The starting design was a nanobody (VHH) whose CDR3 lay along a strand of its target, a DUF2218 domain-containing protein from Cyanophyceae. Every structure and outcome here was computed, and no binding was measured.

Target: MNHQPFSTQGSSAAFEKEALKRFRQLTALLPSRCQIYREVWGESTVLTLDFEACPTQLATVKDQAMMLLLVADHLGLAQSLLFRLGPKIEGWINFATTDS

Starting binder: EVQLVESGGGVVQPGGSLRLSCAASGFTLSRSHNYWYRQAAGIERELIAAINSDGNKLYVDSVKGRFTISRDNSENTMYLQMNSLRAEDTGLYYCAREEPSPLVNFVDPDKIDSWGQGTLVTVSS

Folding the sequences together gives this model.
């Protein structure tokens, strides 16, 4: 009855845009002034939450870091989060296995 | 008591290498999240690298590809291998420990409770 379209031709930017929108919807505690975006870090991708425009909210959002990571992973955005204040890194959480 | 002692700092020319050590006592490095920071004169300490209790590693962009954090659990010692050094890498290098946390995969600089005294790295010709 229903055909799954060949959506592999859809852009990864379109997927990312929709996933970021859904991330904000599922994480209502995230301030609207917090910038969110994906970054490439070596061979992996992180979801960055940058609080430069809302620095007083950083600590409260960091308290929910594991929940935020689970949502990002569920949406296929990333398997790690990075908390920034502009150029400063203020927190990092991941699922990655150890290399030691 | 918790102690962190840095060593291995010195004077090196641009493009050179140094290996810093952070000997820990009073706690087990592999059961905590640990950090390297640096501080240039007149500037706030900045995070440069971290290693969580699971051994996952984080680097700031300015050192990625040049610096490597590692640890030797049998010696309870953390290392920072610094290659391709630049003048802007000059500063005091500190290791730090995060207080114990149930979140084994989350490094949180706000929870640092112990610092070493620092080891000076000078990159100059």
């Amino acid at each position: 009855m229903n055909h799954q379209p060949f959506s592999t031709q859809g852009s990864s930017a379109a997927f990312e845009k929709e996933a970021l929108k859904r991330f904000r919807q599922l994480t209502a505690l995230l301030p609207s002034r917090c910038q969110i975006y994906r970054e490439v870090w070596g061979e992996s991708t992180v979801l960055t939450l940058d609080f430069e425009a809302c620095p007083t909210q950083l600590a409260t959002v960091k308290d929910q870091a594991m929940m935020l990571l689970l949502v990002a992973d569920h949406l296929g955005l990333a398997q790690s989060l990075l908390f920034r204040l502009g150029p400063k890194i203020e927190g990092w959480i991941n699922f990655a296995t150890t290399d030691s | 008591e918790v102690q962190l002692v840095e060593s291995g700092g010195g004077v090196v020319q641009p493009g050179g290498s140094l290996r810093l050590s952070c000997a820990a006592s009073g706690f087990t490095l592999s059961r905590s999240h640990n950090y390297w920071y640096r501080q240039a004169a007149g500037i706030e300490r900045e995070l440069i690298a971290a290693i969580n209790s699971d051994g996952n590693k984080l680097y700031v962009d300015s050192v990625k590809g040049r610096f490597t954090i590692s640890r030797d659990n049998s010696e309870n010692t953390m290392y920072l291998q610094m290659n391709s050094l630049r003048a802007e890498d000059t500063g005091l290098y500190y290791c730090a420990r995060e207080e114990p946390s149930p979140l084994v995969n989350f490094v949180d600089p706000d929870k640092i409770d112990s610092w070493g005294q620092g080891t000076l790295v000078t990159v100059s010709s």

Numbering is sequential along each chain and follows no antibody scheme. In CDR3, Asn105 and Val107 made backbone hydrogen bonds with target Asn94 and Trp92, respectively. Binder Phe106 nestled between the target's helical Lys62 and Ala65 and its strands, while binder Asp108 and Asp110 formed salt bridges with that lysine. CDR2 leaned on target Trp41 and Trp92, and framework Asp61 paired with target Arg84.

## Variant 1: Asp54→Arg, Gly55→Tyr, Asp110→Asn

As long as Asp54→Arg, Gly55→Tyr and Asp110→Asn were included, the binder was predicted to underperform the running best, then the starting design. In CDR2, Asp54 had grazed target Thr98 and Gly55 had lacked a steady partner; in CDR3, Asp110 had paired with target Lys62. The variant could not be placed reliably, and no single mutation could be blamed.

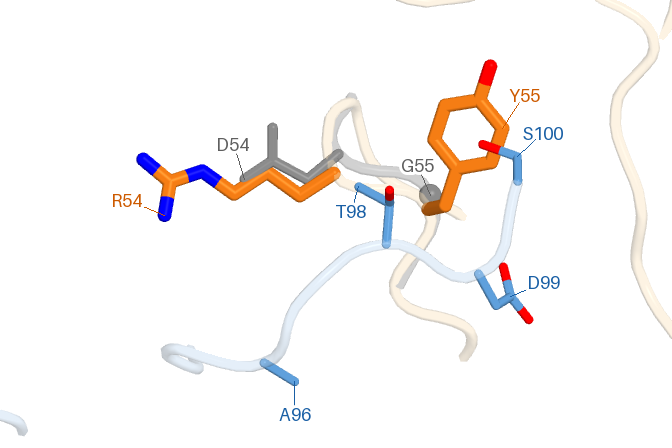
Asp54→Arg and Gly55→Tyr overlaid on the earlier pose, with old side chains gray, new ones orange, and target Ala96, Thr98, Asp99 and Ser100 blue. Here and below, any dashes link polar atoms that lie close in one sampled model; the description keeps to bonds found in a majority of the models.

## Variant 2: Pro109→Tyr

Pro109→Tyr was expected to weaken the complex. This CDR3 proline had rested against target Glu90, and with tyrosine the binding geometry became uncertain. Proline's compact, rigid ring may have helped shape the loop.

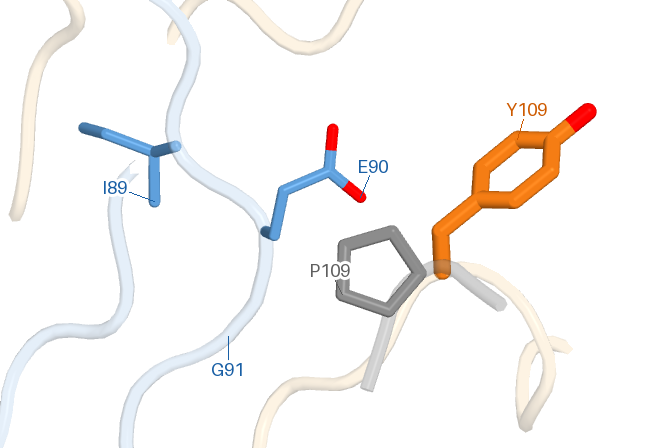
Pro109→Tyr beside target Ile89, Glu90 and Gly91.

## Variant 3: Leu58→Tyr

The binder bearing Leu58→Tyr was predicted to stick worse than the running best. In CDR2, leucine had made nonpolar contact with target Trp41 and Trp92. No dependable arrangement emerged for tyrosine, so the cause remained unclear.

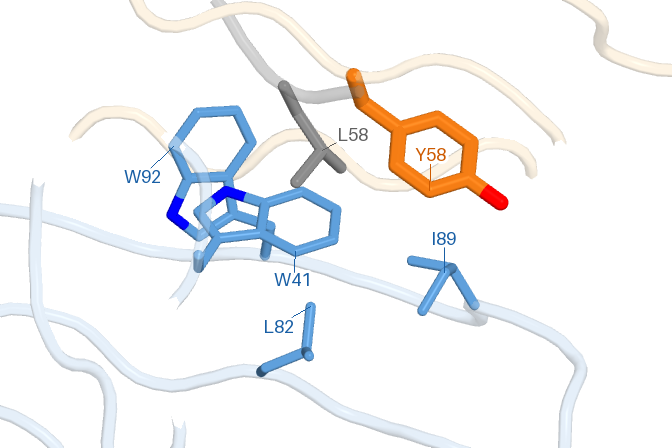
Leu58→Tyr with target Trp41, Leu82, Ile89 and Trp92.

## Variant 4: Leu58→Trp

Put simply, Leu58→Trp left predicted binding about as before. Tryptophan kept the contact with target Trp92 but lost Trp41, while binder Leu103 gained one with target Met66, perhaps in compensation. Bulk alone therefore seemed unlikely to explain the tyrosine result. The starting design remained the running best.

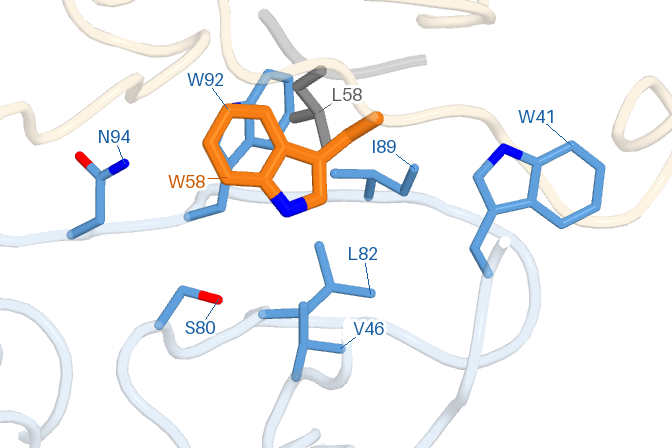
Leu58→Trp among target residues including Trp41, Ile89 and Trp92.

## Variant 5: Asn56→Gly

Given Asn56→Gly, the binder was expected to bind better. This CDR2 asparagine had pressed against target Trp92, which glycine only brushed. Less contact can evidently be favorable: removing the side chain may have eased crowding or freed the backbone to turn. The mutation was carried forward.

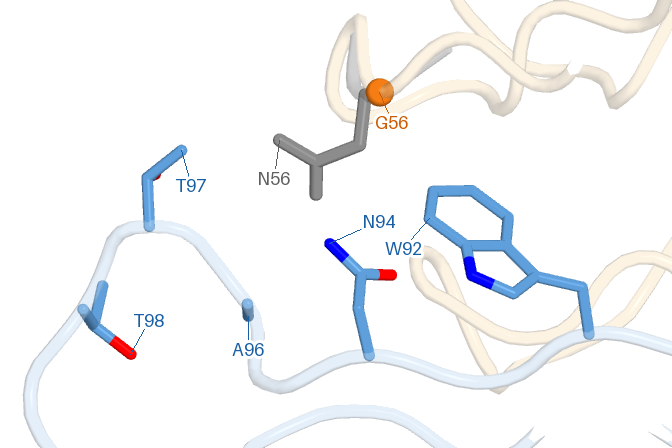
Asn56→Gly near target Trp92, Asn94 and Thr97.

## Variant 6: Leu103→Gly

Next to the running best, the Leu103→Gly variant was predicted to bind far better. Neither residue at this CDR3 position touched the target steadily, so direct contacts did not explain the gain. Glycine permits backbone angles that leucine disfavors, and may have helped the neighboring residues settle. This mutation was also kept.

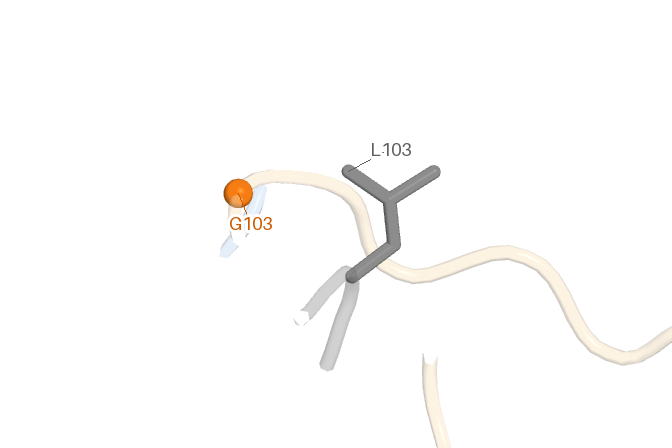
Leu103→Gly with the old binder overlaid on the new pose and no target residue close enough to draw.

## Variant 7: Asn105→Tyr

With Asn105→Tyr included, the binder was predicted to fall far short of the running best. This CDR3 asparagine had held target Asn94 through backbone pairing and further hydrogen bonding, and had lain against both Asn94 and Ala96. Tyrosine left the binder without a trustworthy placement, suggesting that a large ring could not substitute for the small polar amide.

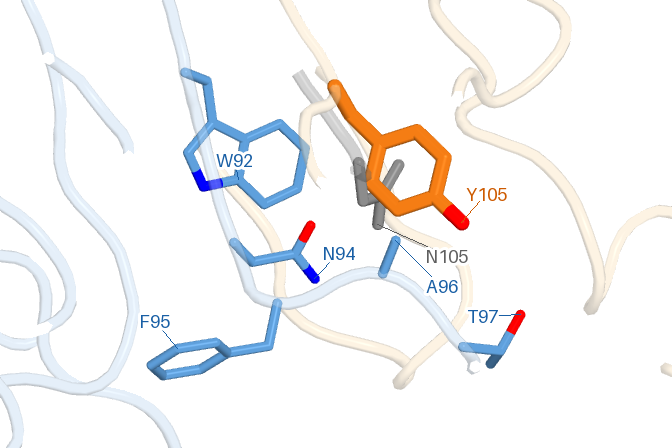
Asn105→Tyr beside target Asn94, Phe95 and Ala96.

## Variant 8: Arg31→Lys

Arg31→Lys was expected to leave the complex essentially unchanged. The swap preserved a positive charge in CDR1, where neither residue had a lasting target contact. It was not adopted.

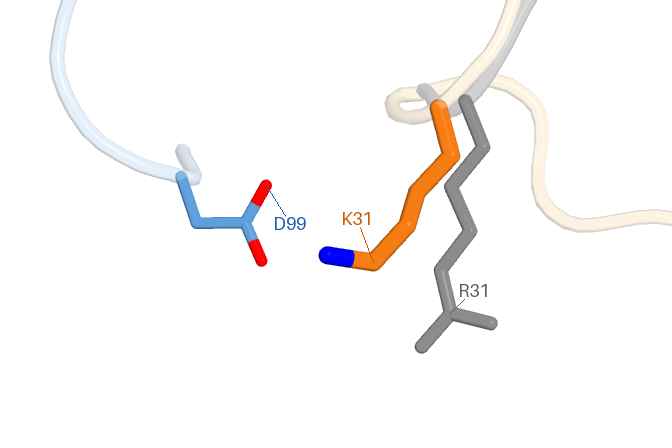
Arg31→Lys with target Asp99.

## Variant 9: Ser53→Ala, Lys57→Thr, Leu58→Ile

The binder bearing Ser53→Ala, Lys57→Thr and Leu58→Ile, all in CDR2, was predicted to stick better than the running best. Before and after, position 53 had no steady partner, 57 skimmed target Trp41 and Trp92, and 58 packed against target Trp41, Ile89 and Trp92. Binder Asn105 and Phe106 lost packing with target Asn94 and Phe83, respectively.

Threonine and isoleucine branch near the backbone and favor extended strands, which may have helped, but no mutation was tested alone. All three entered the running best.

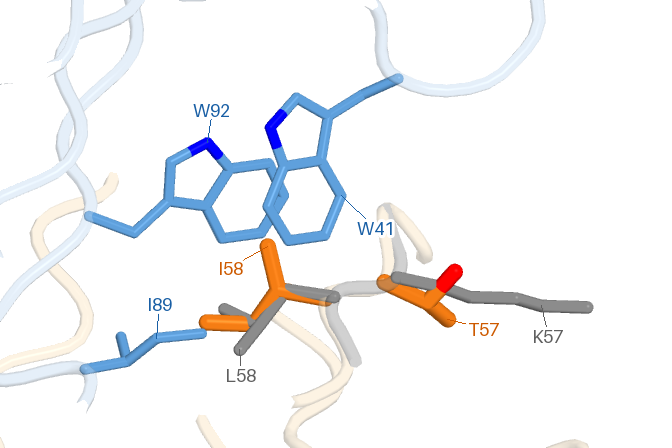
Leu58→Ile and Lys57→Thr with target Trp41, Ile89 and Trp92.

## Variant 10: Phe106→Gln

In short, Phe106→Gln made the modelled binder stick far less tightly. The CDR3 ring had contacted target Lys62, Ala65, Gly91, Trp92 and Ile93, spanning helix and strand. Glutamine kept only the Ile93 packing and added a hydrogen bond to the Lys62 backbone, apparently a poor return for the nonpolar surface lost.

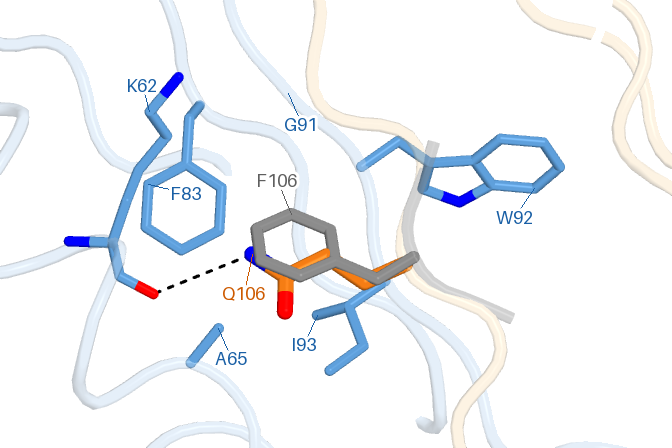
Phe106→Gln among target Lys62, Ala65, Phe83, Gly91, Trp92 and Ile93.

## Variant 11: Glu99→Pro

If given Glu99→Pro, the binder was expected to bind much the same. Neither residue engaged the target consistently, and this part of CDR3 seemed to tolerate both a lost charge and a stiffer backbone. The running best kept glutamate.

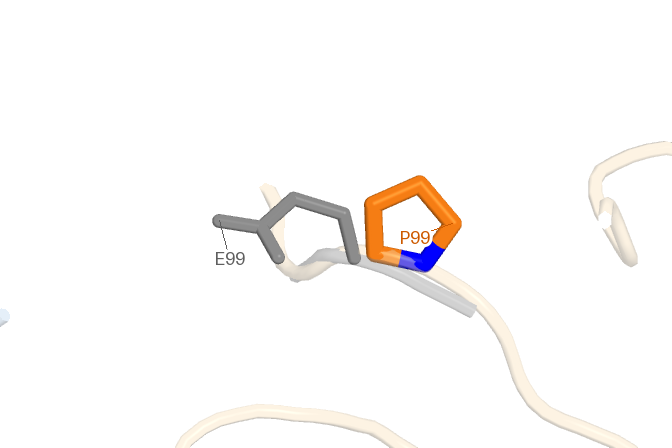
Glu99→Pro, with no target residue near enough to show.

## Variant 12: Arg31→Lys

Next to the updated running best, the Arg31→Lys variant was predicted to bind about equally well. This CDR1 position still made no steady contact with either side chain, and arginine stayed.

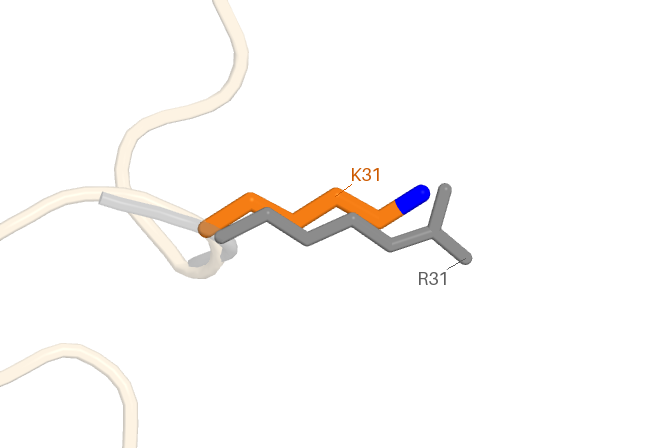
Arg31→Lys, with no target residue within drawing distance.

## Variant 13: Ile58→Tyr

As long as it carried Ile58→Tyr, the binder was predicted to trail the running best by a wide margin. Tyrosine still met target Trp41 and Trp92 but lost Ile89. Binder Val60 also parted from Ile89, and binder Asp54 stopped packing against target Thr97, suggesting that the change had shifted this whole side of the interface.

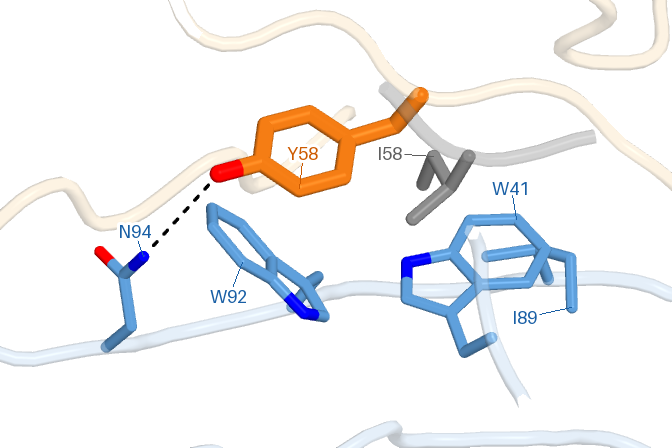
Ile58→Tyr with target Trp41, Ile89, Trp92 and Asn94.

## Variant 14: Ile58→Met

Ile58→Met was expected to weaken the complex. Methionine reached the same target residues, Trp41, Ile89 and Trp92. Binder Asp54 lost its packing with target Thr97, while binder Asn105 and Phe106 regained theirs with target Asn94 and Phe83. These mixed changes gave no clear explanation, although a flexible methionine may cost more to fix in place.

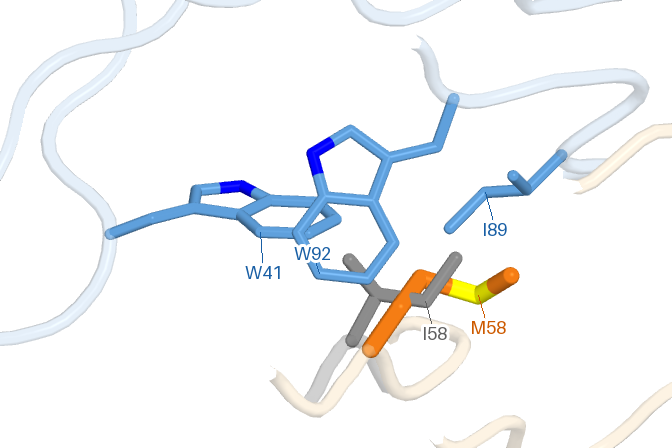
Ile58→Met beside target Trp41, Ile89 and Trp92.

## Variant 15: Val107→Tyr

The binder bearing Val107→Tyr was predicted to stick far worse than the running best. This CDR3 valine had both leaned on target Trp92 and paired with its backbone. No convincing docked arrangement remained with tyrosine, whose larger side chain may have obstructed the close approach that strand pairing requires.

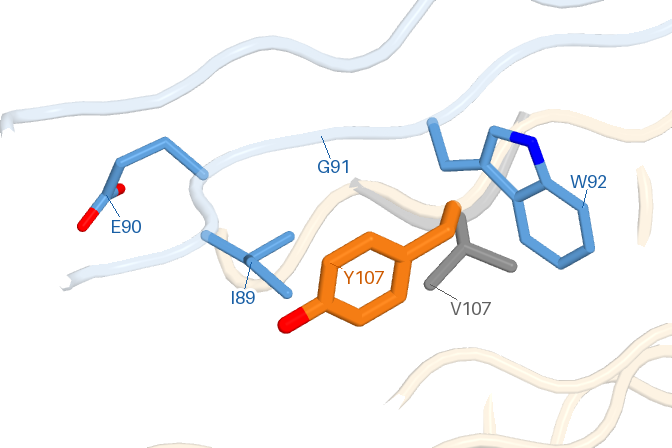
Val107→Tyr alongside target Ile89, Glu90, Gly91 and Trp92.

## Variant 16: Asp54→Asn

Put simply, Asp54→Asn made predicted binding much weaker. In CDR2, aspartate had sat against target Thr97 and hydrogen-bonded to its backbone, whereas asparagine touched target Ala96 instead. Because the two side chains are similar in size, the loss probably reflected chemistry: a carboxylate accepts hydrogen bonds more strongly than an amide.

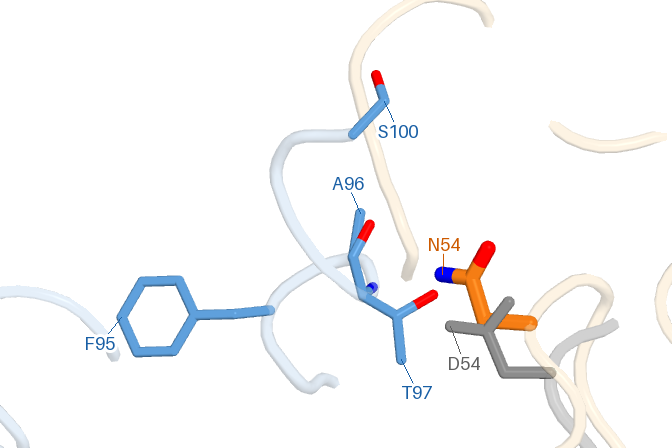
Asp54→Asn near target Phe95, Ala96, Thr97 and Ser100.

## Variant 17: Val104→Leu

Given Val104→Leu, the binder was expected to bind about as well as before. In CDR3, valine had contacted target Met66 and Ile93, and leucine retained only Met66. Renewed packing of binder Asn105 with target Asn94, and of binder Phe106 with target Phe83, may have offset that loss. Valine was retained.

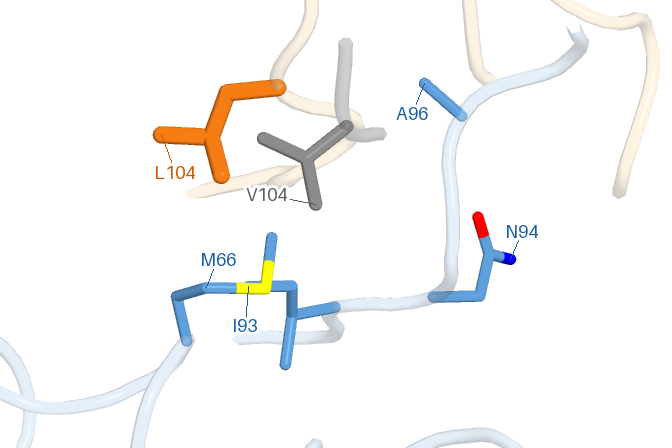
Val104→Leu with target Met66, Ile93, Asn94 and Ala96.

## The final design and the target's preferences

The overall best was variant 9, carrying Ser53→Ala, Asn56→Gly, Lys57→Thr, Leu58→Ile and Leu103→Gly. It was predicted to bind far better than the starting design, with a confidently modelled interface.

Final binder: EVQLVESGGGVVQPGGSLRLSCAASGFTLSRSHNYWYRQAAGIERELIAAINADGGTIYVDSVKGRFTISRDNSENTMYLQMNSLRAEDTGLYYCAREEPSPGVNFVDPDKIDSWGQGTLVTVSS

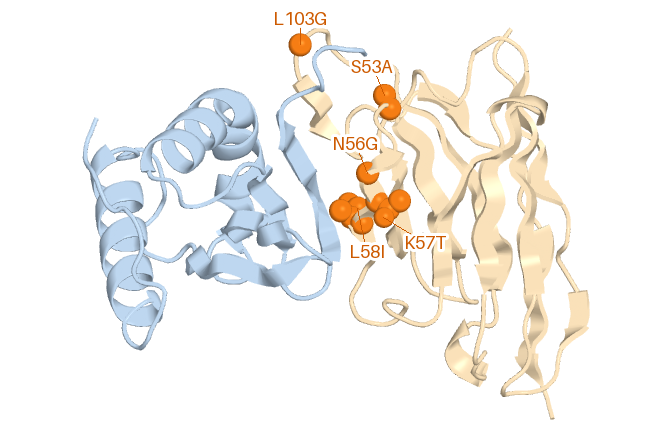
The whole final complex, with the target pale blue, the binder pale orange and side chains that differ from the start as orange spheres.

The predictions favored a CDR3 paired with the target strand at Trp92 and Asn94, using a small polar Asn105, an aromatic Phe106 between helix and strand, and compact Val107 and Pro109. Binder Asp108 and Asp110 complemented target Lys62, and binder Asp61 paired with target Arg84, though none of these salt bridges was tested alone. Binder position 104 accepted either valine or leucine against target Met66.

In CDR2, the predictions favored Asp54 at the backbone of target Thr97 and a branched nonpolar residue at 58 against target Trp41, Ile89 and Trp92, although tryptophan had matched leucine in the starting design. They also preferred glycine to the original residues at binder positions 56 and 103, despite little or no contact. The changes they disfavored were tyrosine at 58, 105, 107 or 109, methionine at 58, and an amide in place of either the Phe106 ring or the Asp54 carboxylate.